Interviewer: The target is a DUF2470 domain-containing protein from Rhizopus: MSDPILPHSPSISAYMSVHEATNLAYVRYFGQVDQATKATFKSLNARQFTLDYTLSDGTTGQVSIPFKTPLTDRQEVRPVLESMAKEAEDALGLVRKEMMFF

The starting design is an antibody Fv: VH: QVQLLESGAVLARPGTSVKISCKASGFTSADYYLHWVKQRPGQGLEWIGGNEVGSGKAMYDPKFQGRVTITADTSTSTVFMELSSLRSEDTAVYYCARQDAWKINYWGQGTLVTVSS VL: DIQMTQSPSSLSASVGDRVTITCKASQDIDGFVSWYQQKPEKAPKSLIYYADSLMDGVPSRFSGSGSGTDYTLTISSLQPEDFATYYCLQSLRFPYTFGGGTKVEIK

This is the structural model for those sequences.
């Protein structure tokens, strides 16, 4: 079977590329690049997505983050990426629950 | 309850500036876009720009010719839109809208800005 | 910039009718379209995102469809509370752009 996600990589990557805080959370948490200060979503396929990152000293790199299971259609991309973003943001202390107010 | 509360109506003269606000309550996410949307009387919706609150990165429609500045104060959960060199066609209701991930979840009630001499 | 051409600009319909509203993007937006309902003097209400995903609390009579450049909002059986103006929005790239709107009127 051909990769059902790959044809959507240009559009999804274009959309995700402007969500820098989310991309940074992916790189820091799943990519284990704690020192990254910038991140850009570059591509995806059914098995993984790939981000470029920059360290504070200007050094650049790239990381690929696998999905837990291969994706089977484009409608799976949004909920999986959202779930991974929430996991990364929670682990990094970037997201608080709305019930934190008295 | 998640709410976006916009600042009150403004009456302004041509050539001056206005700064309006959109305060979020009920959530503290560090990564969302807050958009500003313009609607002139009897007209459709027009996107002005947005701010990625976590990064401070702002994007604008070039039609505003550098007259708009969108900023955020994360300590107060408030996003601002400043529009300068006001013209009569800037008379409109200005909505803030919060985008979480792939969807706009929340809209403010709108701020009427009236530009008259 | 991506332009969104929405049609029709207005329509008249009866309660119970099936209503379709279309938006055509000037370039492929791969499903990055959302739909909004607006009643007079009210803020817009989000209905659909990513072409066909329904917002929580929106009745199932609303549906979205389409691909590439051509997208449709459908109301399967129009209800009295559905008389409003509807807008599409492309959100693939900045600047985000709205369609011109479709006013749905009774009768």

How does it sit?

Designer: Every structure and outcome here is computed, and nothing is measured. Numbering is sequential along each chain; H: and L: mark the binder's heavy and light chains, and target residues have no prefix.

H:Trp102 lies against helical residues Ile12, Tyr15, Met16, Val77 and Arg78. L:Phe32 meets Ser11, Ile12 and Tyr15, L:Asp30 hydrogen-bonds to His8 and Ser11, and L:Asp52 forms a salt bridge with Arg74. H:Asp31, H:Tyr33 and H:Glu52 hydrogen-bond to the backbone between Val18 and Thr22. Each mutant is compared with the best design so far, the reference.

Interviewer: True or false: with L:S91R and L:L92V, the binder no longer binds as well as the starting design.

Designer: True, it is predicted to bind less well. In CDR-L3, L:Ser91 grazes Tyr15 and L:Leu92 rests on Ser11, whereas the mutant cannot be placed reliably. Arginine may crowd the helix, or valine may fit it poorly; their effects aren't separated.

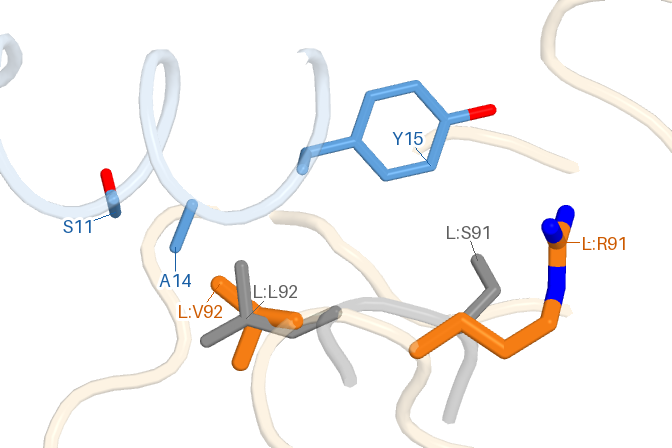
L:S91R and L:L92V near Ser11, Ala14 and Tyr15, with old side chains gray, new ones orange and target residues blue. Here and below, any dashes link polar atoms that lie close in one sampled model; the discussion ignores those that don't recur across predictions.

Interviewer: Do H:G54V and H:Q99H weaken binding?

Designer: No, they are predicted to strengthen it. In CDR-H2, valine reaches Ala21 where glycine has no steady contact. In CDR-H3, histidine keeps glutamine's hydrogen bond to Tyr15 and also lies against that residue, while H:Ala30 gains contact with Glu89. Closer packing may explain the gain, though neither mutation can take sole credit. Both enter the reference.

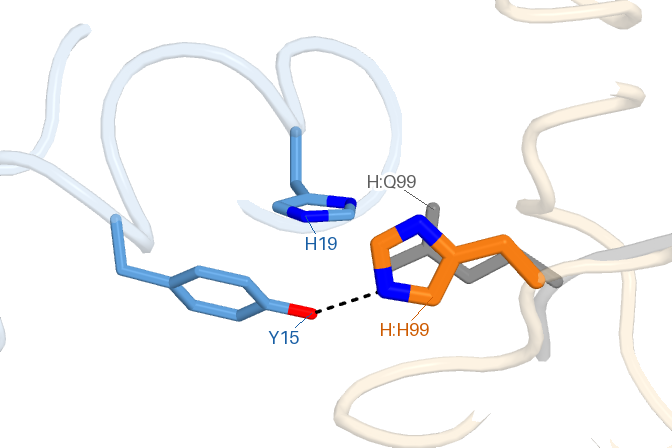
H:Q99H beside target Tyr15 and His19.

Interviewer: Is H:S55L favourable or unfavourable for binding?

Designer: Unfavourable, by prediction. This CDR-H2 serine has no steady partner. Leucine reaches Glu20 and Ala21, but H:Trp102 loses Met16, so the added contact may come at the expense of the central fit. The reference stays.

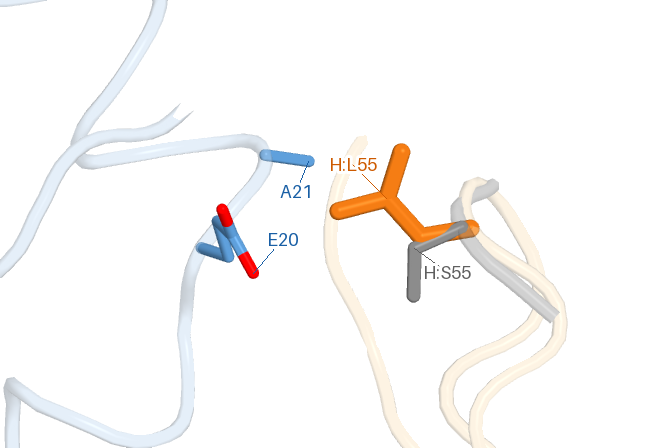
H:S55L beside target Glu20 and Ala21.

Interviewer: True or false: with L:D30L, binding falls below that of the reference.

Designer: True, it is expected to fall far below. The CDR-L1 aspartate hydrogen-bonds to His8 and Ser11. Leucine's side chain cannot make those bonds, which probably explains why no dependable pose emerges.

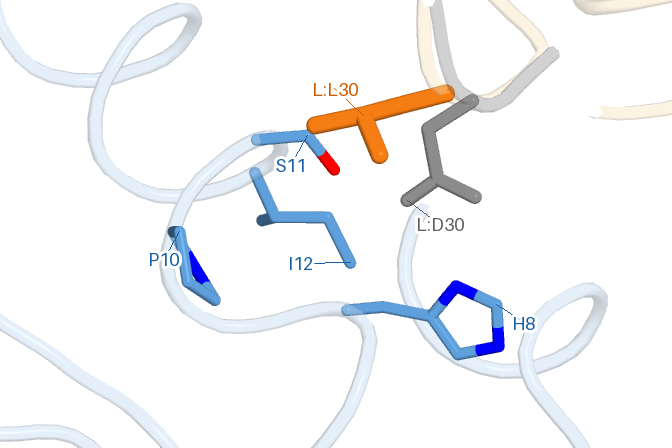
L:D30L laid onto the reference pose, near target His8, Ser11 and Ile12.

Interviewer: Does L:L92E weaken binding?

Designer: Yes, predicted binding drops sharply. Leucine sits against Ser11, while glutamate leaves the binder's placement uncertain. A charge may be costly in a snug spot with limited access to water.

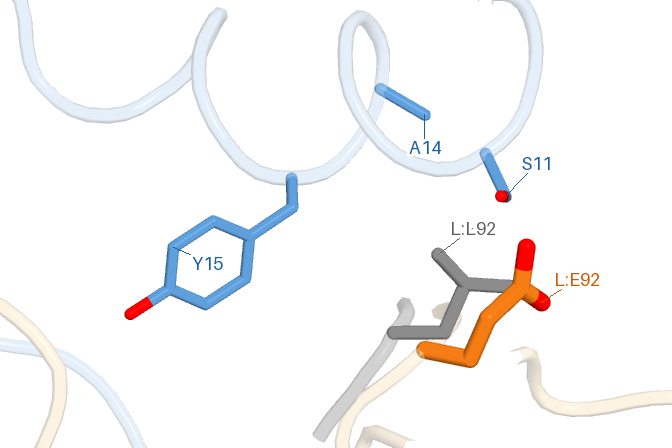
L:L92E near target Ser11, Ala14 and Tyr15.

Interviewer: State whether H:F27P with L:D30P is favourable or unfavourable.

Designer: Strongly unfavourable in the predictions, with no convincing pose. In the reference, H:Phe27 in CDR-H1 contacts Arg96, and L:Asp30 bonds to His8 and Ser11. The prolines remove an aromatic ring and a hydrogen-bonding group, and could distort either loop.

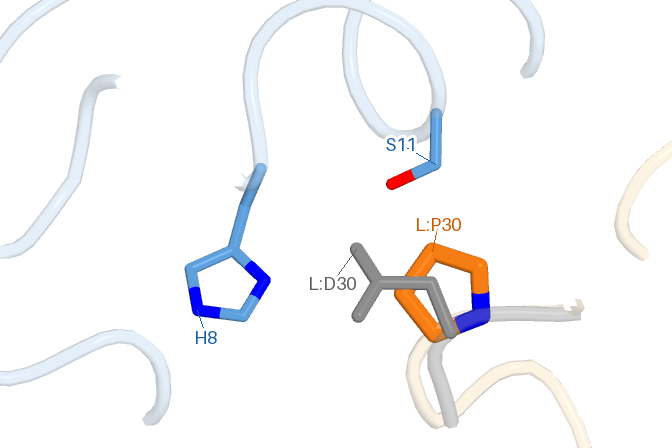
L:D30P laid onto the reference pose, near target His8 and Ser11.

Interviewer: True or false: with L:L92I, the binder no longer matches the reference.

Designer: True, modelled binding is far weaker. Isoleucine only brushes Ser11, where leucine makes firm contact, and H:Tyr33 loses His19. Both side chains are hydrophobic and equal in size, but isoleucine branches nearer the backbone, so shape seems to matter here.

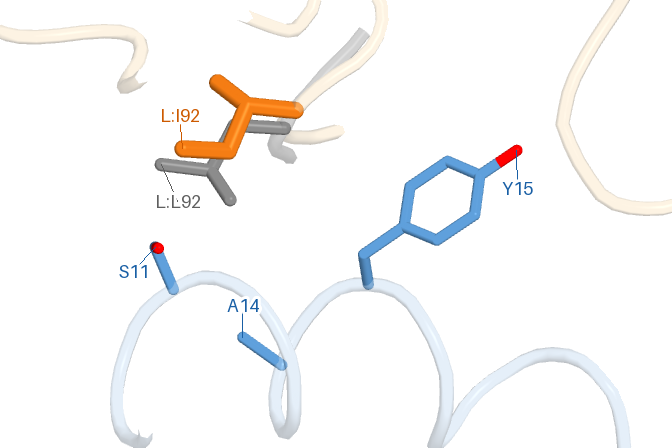
L:L92I near target Ser11, Ala14 and Tyr15.

Interviewer: Do H:E52L and L:F94P weaken binding?

Designer: Yes, the computed loss is large. In CDR-H2, leucine still touches Glu20 and removes a close pairing of negative charges, but gives up glutamate's bonds to the Glu20 and Ala21 backbone. In CDR-L3, proline loses phenylalanine's contact with Val18. H:Tyr33 also lets go of His19 and the Val18 backbone. Either mutation could be loosening this stretch.

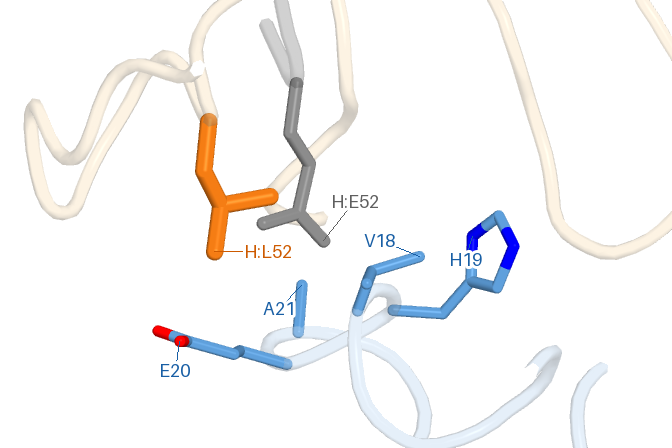
H:E52L beside target Val18, His19, Glu20 and Ala21.

Interviewer: Is H:A101S favourable or unfavourable?

Designer: Strongly favourable for predicted binding. This CDR-H3 alanine bonds to Tyr15 through its backbone. Serine instead hydrogen-bonds to Arg78 and Glu82 and nestles against Glu82. A small hydroxyl appears well suited to these charged helix residues, and the mutation joins the reference.

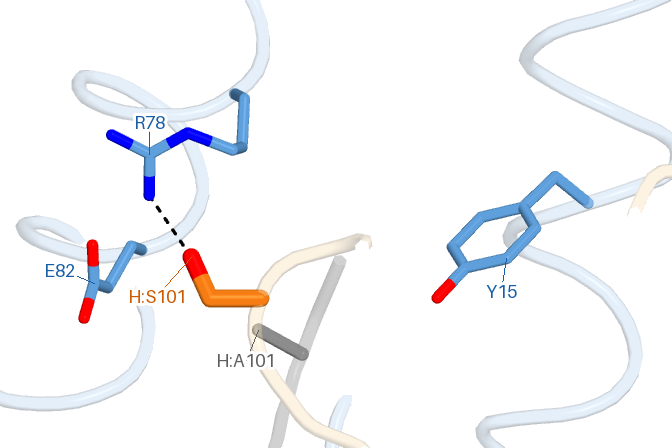
H:A101S among target Tyr15, Arg78 and Glu82.

Interviewer: True or false: with H:A30F and H:W102Y, binding is poorer than in this new reference.

Designer: True, it is predicted to be much poorer. H:Ala30 in CDR-H1 contacts Glu89, Leu94 and Val95, whereas phenylalanine merely skims Arg96. Tyrosine holds none of tryptophan's contacts. The binder shifts, losing the bonds from H:Asp31 to the Thr22 backbone and from H:Ser101 to Arg78. Added bulk at one site or a smaller ring at the other could be responsible.

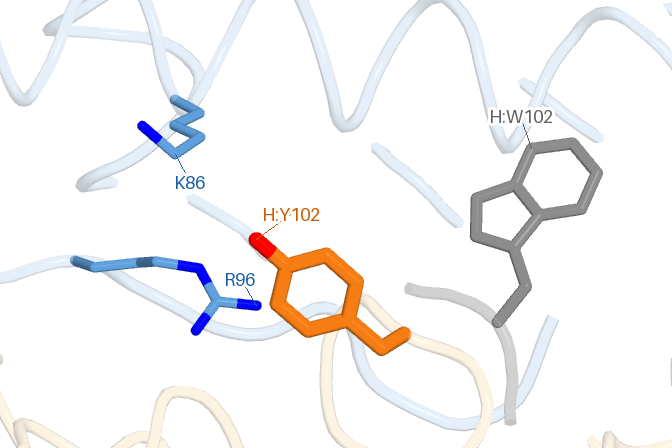
H:W102Y near target Lys86 and Arg96, with the old binder laid onto the new pose.

Interviewer: Do H:D31E and H:W102L weaken binding?

Designer: Yes, severely in the predictions, which settle on no clear pose. H:Asp31 in CDR-H1 touches Ala21 and bonds to Thr22, and the longer glutamate may miss that geometry. Leucine probably cannot span the helices as tryptophan does, but the blame can't be divided.

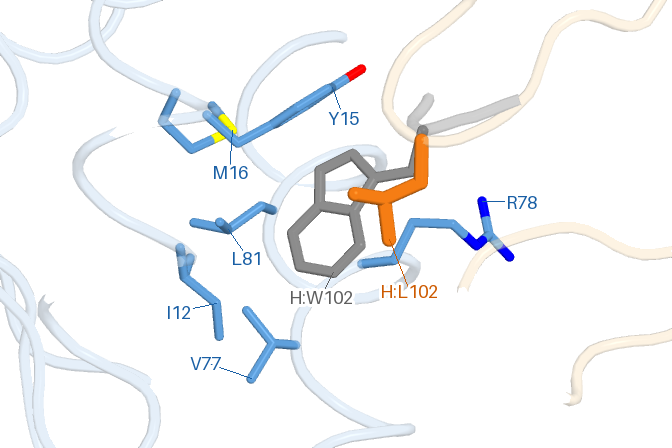
H:W102L laid onto the reference pose, among target Ile12, Tyr15, Met16, Val77 and Arg78.

Interviewer: State whether H:E52Q with H:S101A is favourable or unfavourable.

Designer: Very unfavourable, as modelled. Glutamine loses glutamate's backbone bonds and only grazes Val18 through Ala21. Alanine trades the Arg78 and Glu82 bonds for backbone bonds to Tyr15 and His19. Elsewhere, the light chain gains bonds to Arg74 while H:Trp102 loses Ile12. Undoing the helpful serine likely contributes; glutamine's share is unknown.

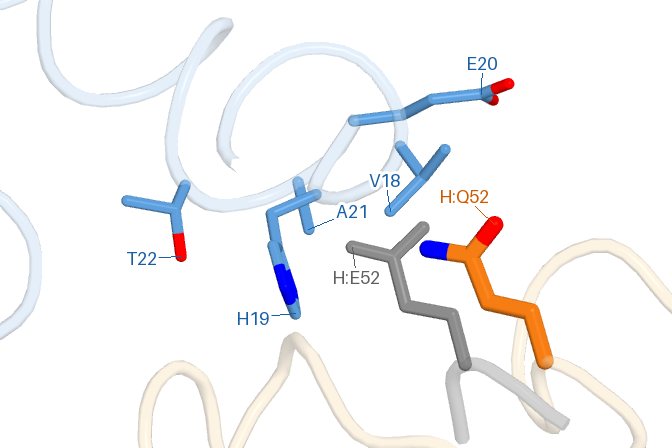
H:E52Q beside target Val18 through Thr22.

Interviewer: True or false: with H:W102V and L:F32W, the binder falls short of the reference.

Designer: True, expected binding is far weaker, and the pose is unresolved. H:Trp102 and L:Phe32, in CDR-L1, normally share Ile12 and Tyr15. Valine may leave a gap, and the larger light-chain ring may fail to fill it or cause crowding of its own.

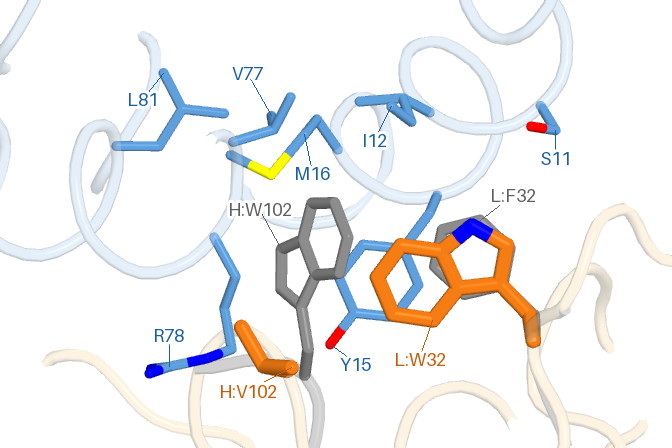
H:W102V and L:F32W laid onto the reference pose, near target Ser11, Ile12, Tyr15 and Arg78.

Interviewer: Does H:A30I weaken binding?

Designer: No, predicted binding looks unaffected. Isoleucine keeps alanine's contacts with Glu89 and Leu94 but not Val95, while H:Asp31 gains packing against His19 and Thr22. These changes may cancel out, and the reference keeps alanine.

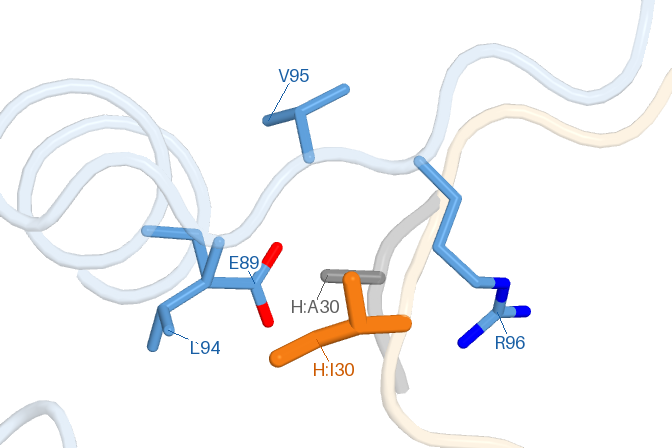
H:A30I near target Glu89, Leu94, Val95 and Arg96.

Interviewer: Are H:G26Y and L:A51R together favourable or unfavourable?

Designer: Highly unfavourable, by prediction. The CDR-H1 glycine lightly touches Glu98 and Met100, and tyrosine finds no lasting partner. In CDR-L2, alanine brushes Arg74, and arginine puts a second positive charge there. The binder moves, and H:Asp31 loses Ala21 and its bond to the Thr22 backbone. Repulsion is a plausible cause, as is losing glycine's flexibility.

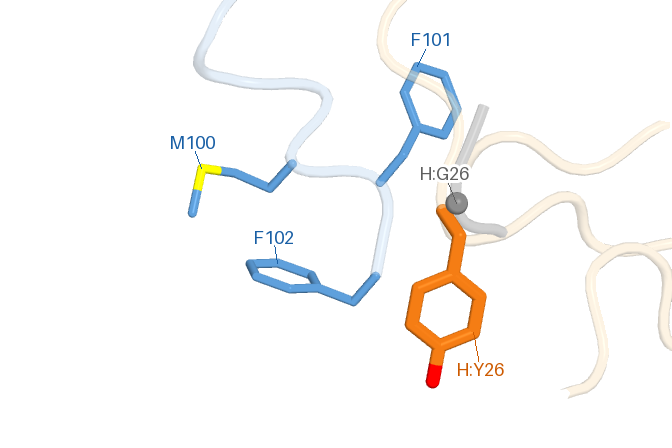
H:G26Y near target Met100, Phe101 and Phe102.

Interviewer: True or false: with H:D31L and H:S55L, the binder no longer binds as well as the reference.

Designer: False; it is predicted to bind better, and both mutations are carried forward. H:Leu31 exchanges aspartate's Thr22 bonds for packing across Ala21, Thr22 and Glu89. H:Leu55 reaches Glu20, Ala21 and Phe102, where serine holds nothing steadily. H:Ser29 and the H:Ala30 backbone gain bonds to Glu89, although H:Ala30 loses some packing and H:Val54 leaves Ala21. Since H:S55L alone is unfavourable in an earlier reference, either its value depends on its surroundings or H:D31L outweighs its cost.

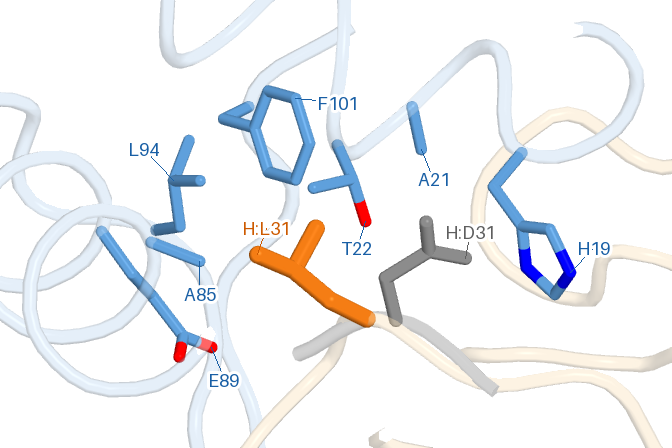
H:D31L near target Ala21, Thr22 and Glu89.

Interviewer: Do H:S29D and L:F32S weaken binding?

Designer: Yes, computed binding is much weaker. In CDR-H1, aspartate loses serine's bond to Glu89, perhaps through repulsion, and just brushes Arg96. L:Ser32 retains Tyr15 but lacks phenylalanine's reach to Ser11 and Ile12. The pose changes, bringing H:Asp100 near the like-charged Glu82 and pulling H:Val54 off Met100 and H:Leu55 off Phe102. Either mutation could drive this, and neither is kept.

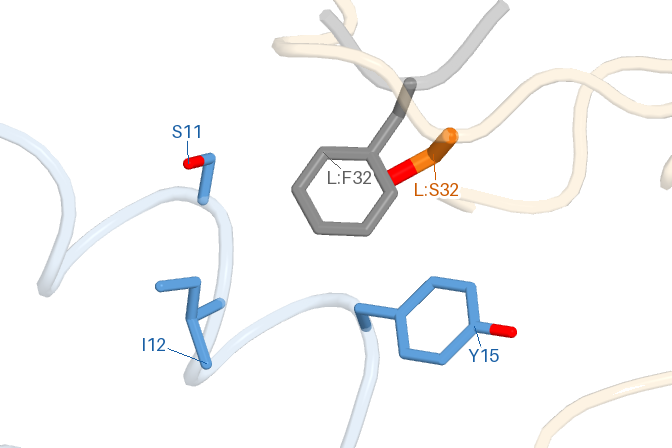
L:F32S beside target Ser11, Ile12 and Tyr15.

Interviewer: Which design is best overall?

Designer: The one carrying H:D31L, H:G54V, H:S55L, H:Q99H and H:A101S, with the light chain unchanged. Its interface is confidently modelled, and it is predicted to bind far better than the start: VH: QVQLLESGAVLARPGTSVKISCKASGFTSALYYLHWVKQRPGQGLEWIGGNEVVLGKAMYDPKFQGRVTITADTSTSTVFMELSSLRSEDTAVYYCARHDSWKINYWGQGTLVTVSS VL: DIQMTQSPSSLSASVGDRVTITCKASQDIDGFVSWYQQKPEKAPKSLIYYADSLMDGVPSRFSGSGSGTDYTLTISSLQPEDFATYYCLQSLRFPYTFGGGTKVEIK

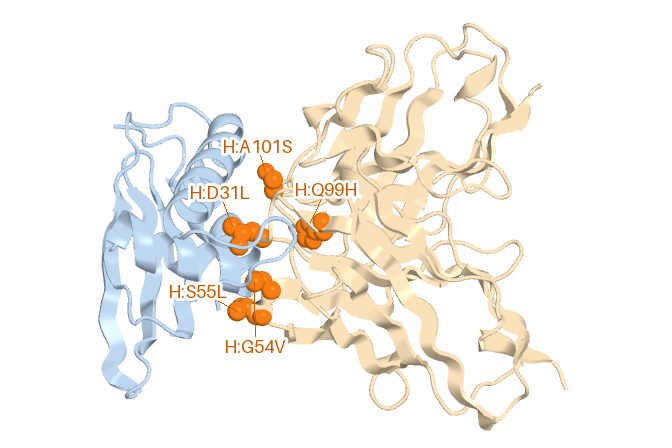
The final complex, with the target pale blue, the binder pale orange and side chains that differ from the start as orange spheres.

Interviewer: What does this target want from a binder?

Designer: The predictions favour an aromatic centre around Tyr15, made of H:Trp102, L:Phe32 and H:His99, although these positions change only in paired mutations. Single mutations give clearer support to a small hydroxyl at H:Ser101 for Arg78 and Glu82, a hydrogen-bonding L:Asp30 for His8 and Ser11, and the particular shape of L:Leu92 against Ser11.

Around these, the favoured design keeps H:Tyr33 and H:Glu52 bonded to the target backbone and H:Ser29 bonded to Glu89. Hydrophobic H:Leu31, H:Val54 and H:Leu55 together cover Ala21, Thr22, Met100 and Phe102.

The predictions argue against a nonpolar replacement for L:Asp30, and against charge or early branching in place of L:Leu92. More tentatively, they discourage shrinking the central aromatics or adding like charges beside Arg74 or Glu89. Extra contact at the edge seems worthwhile only when the central fit survives.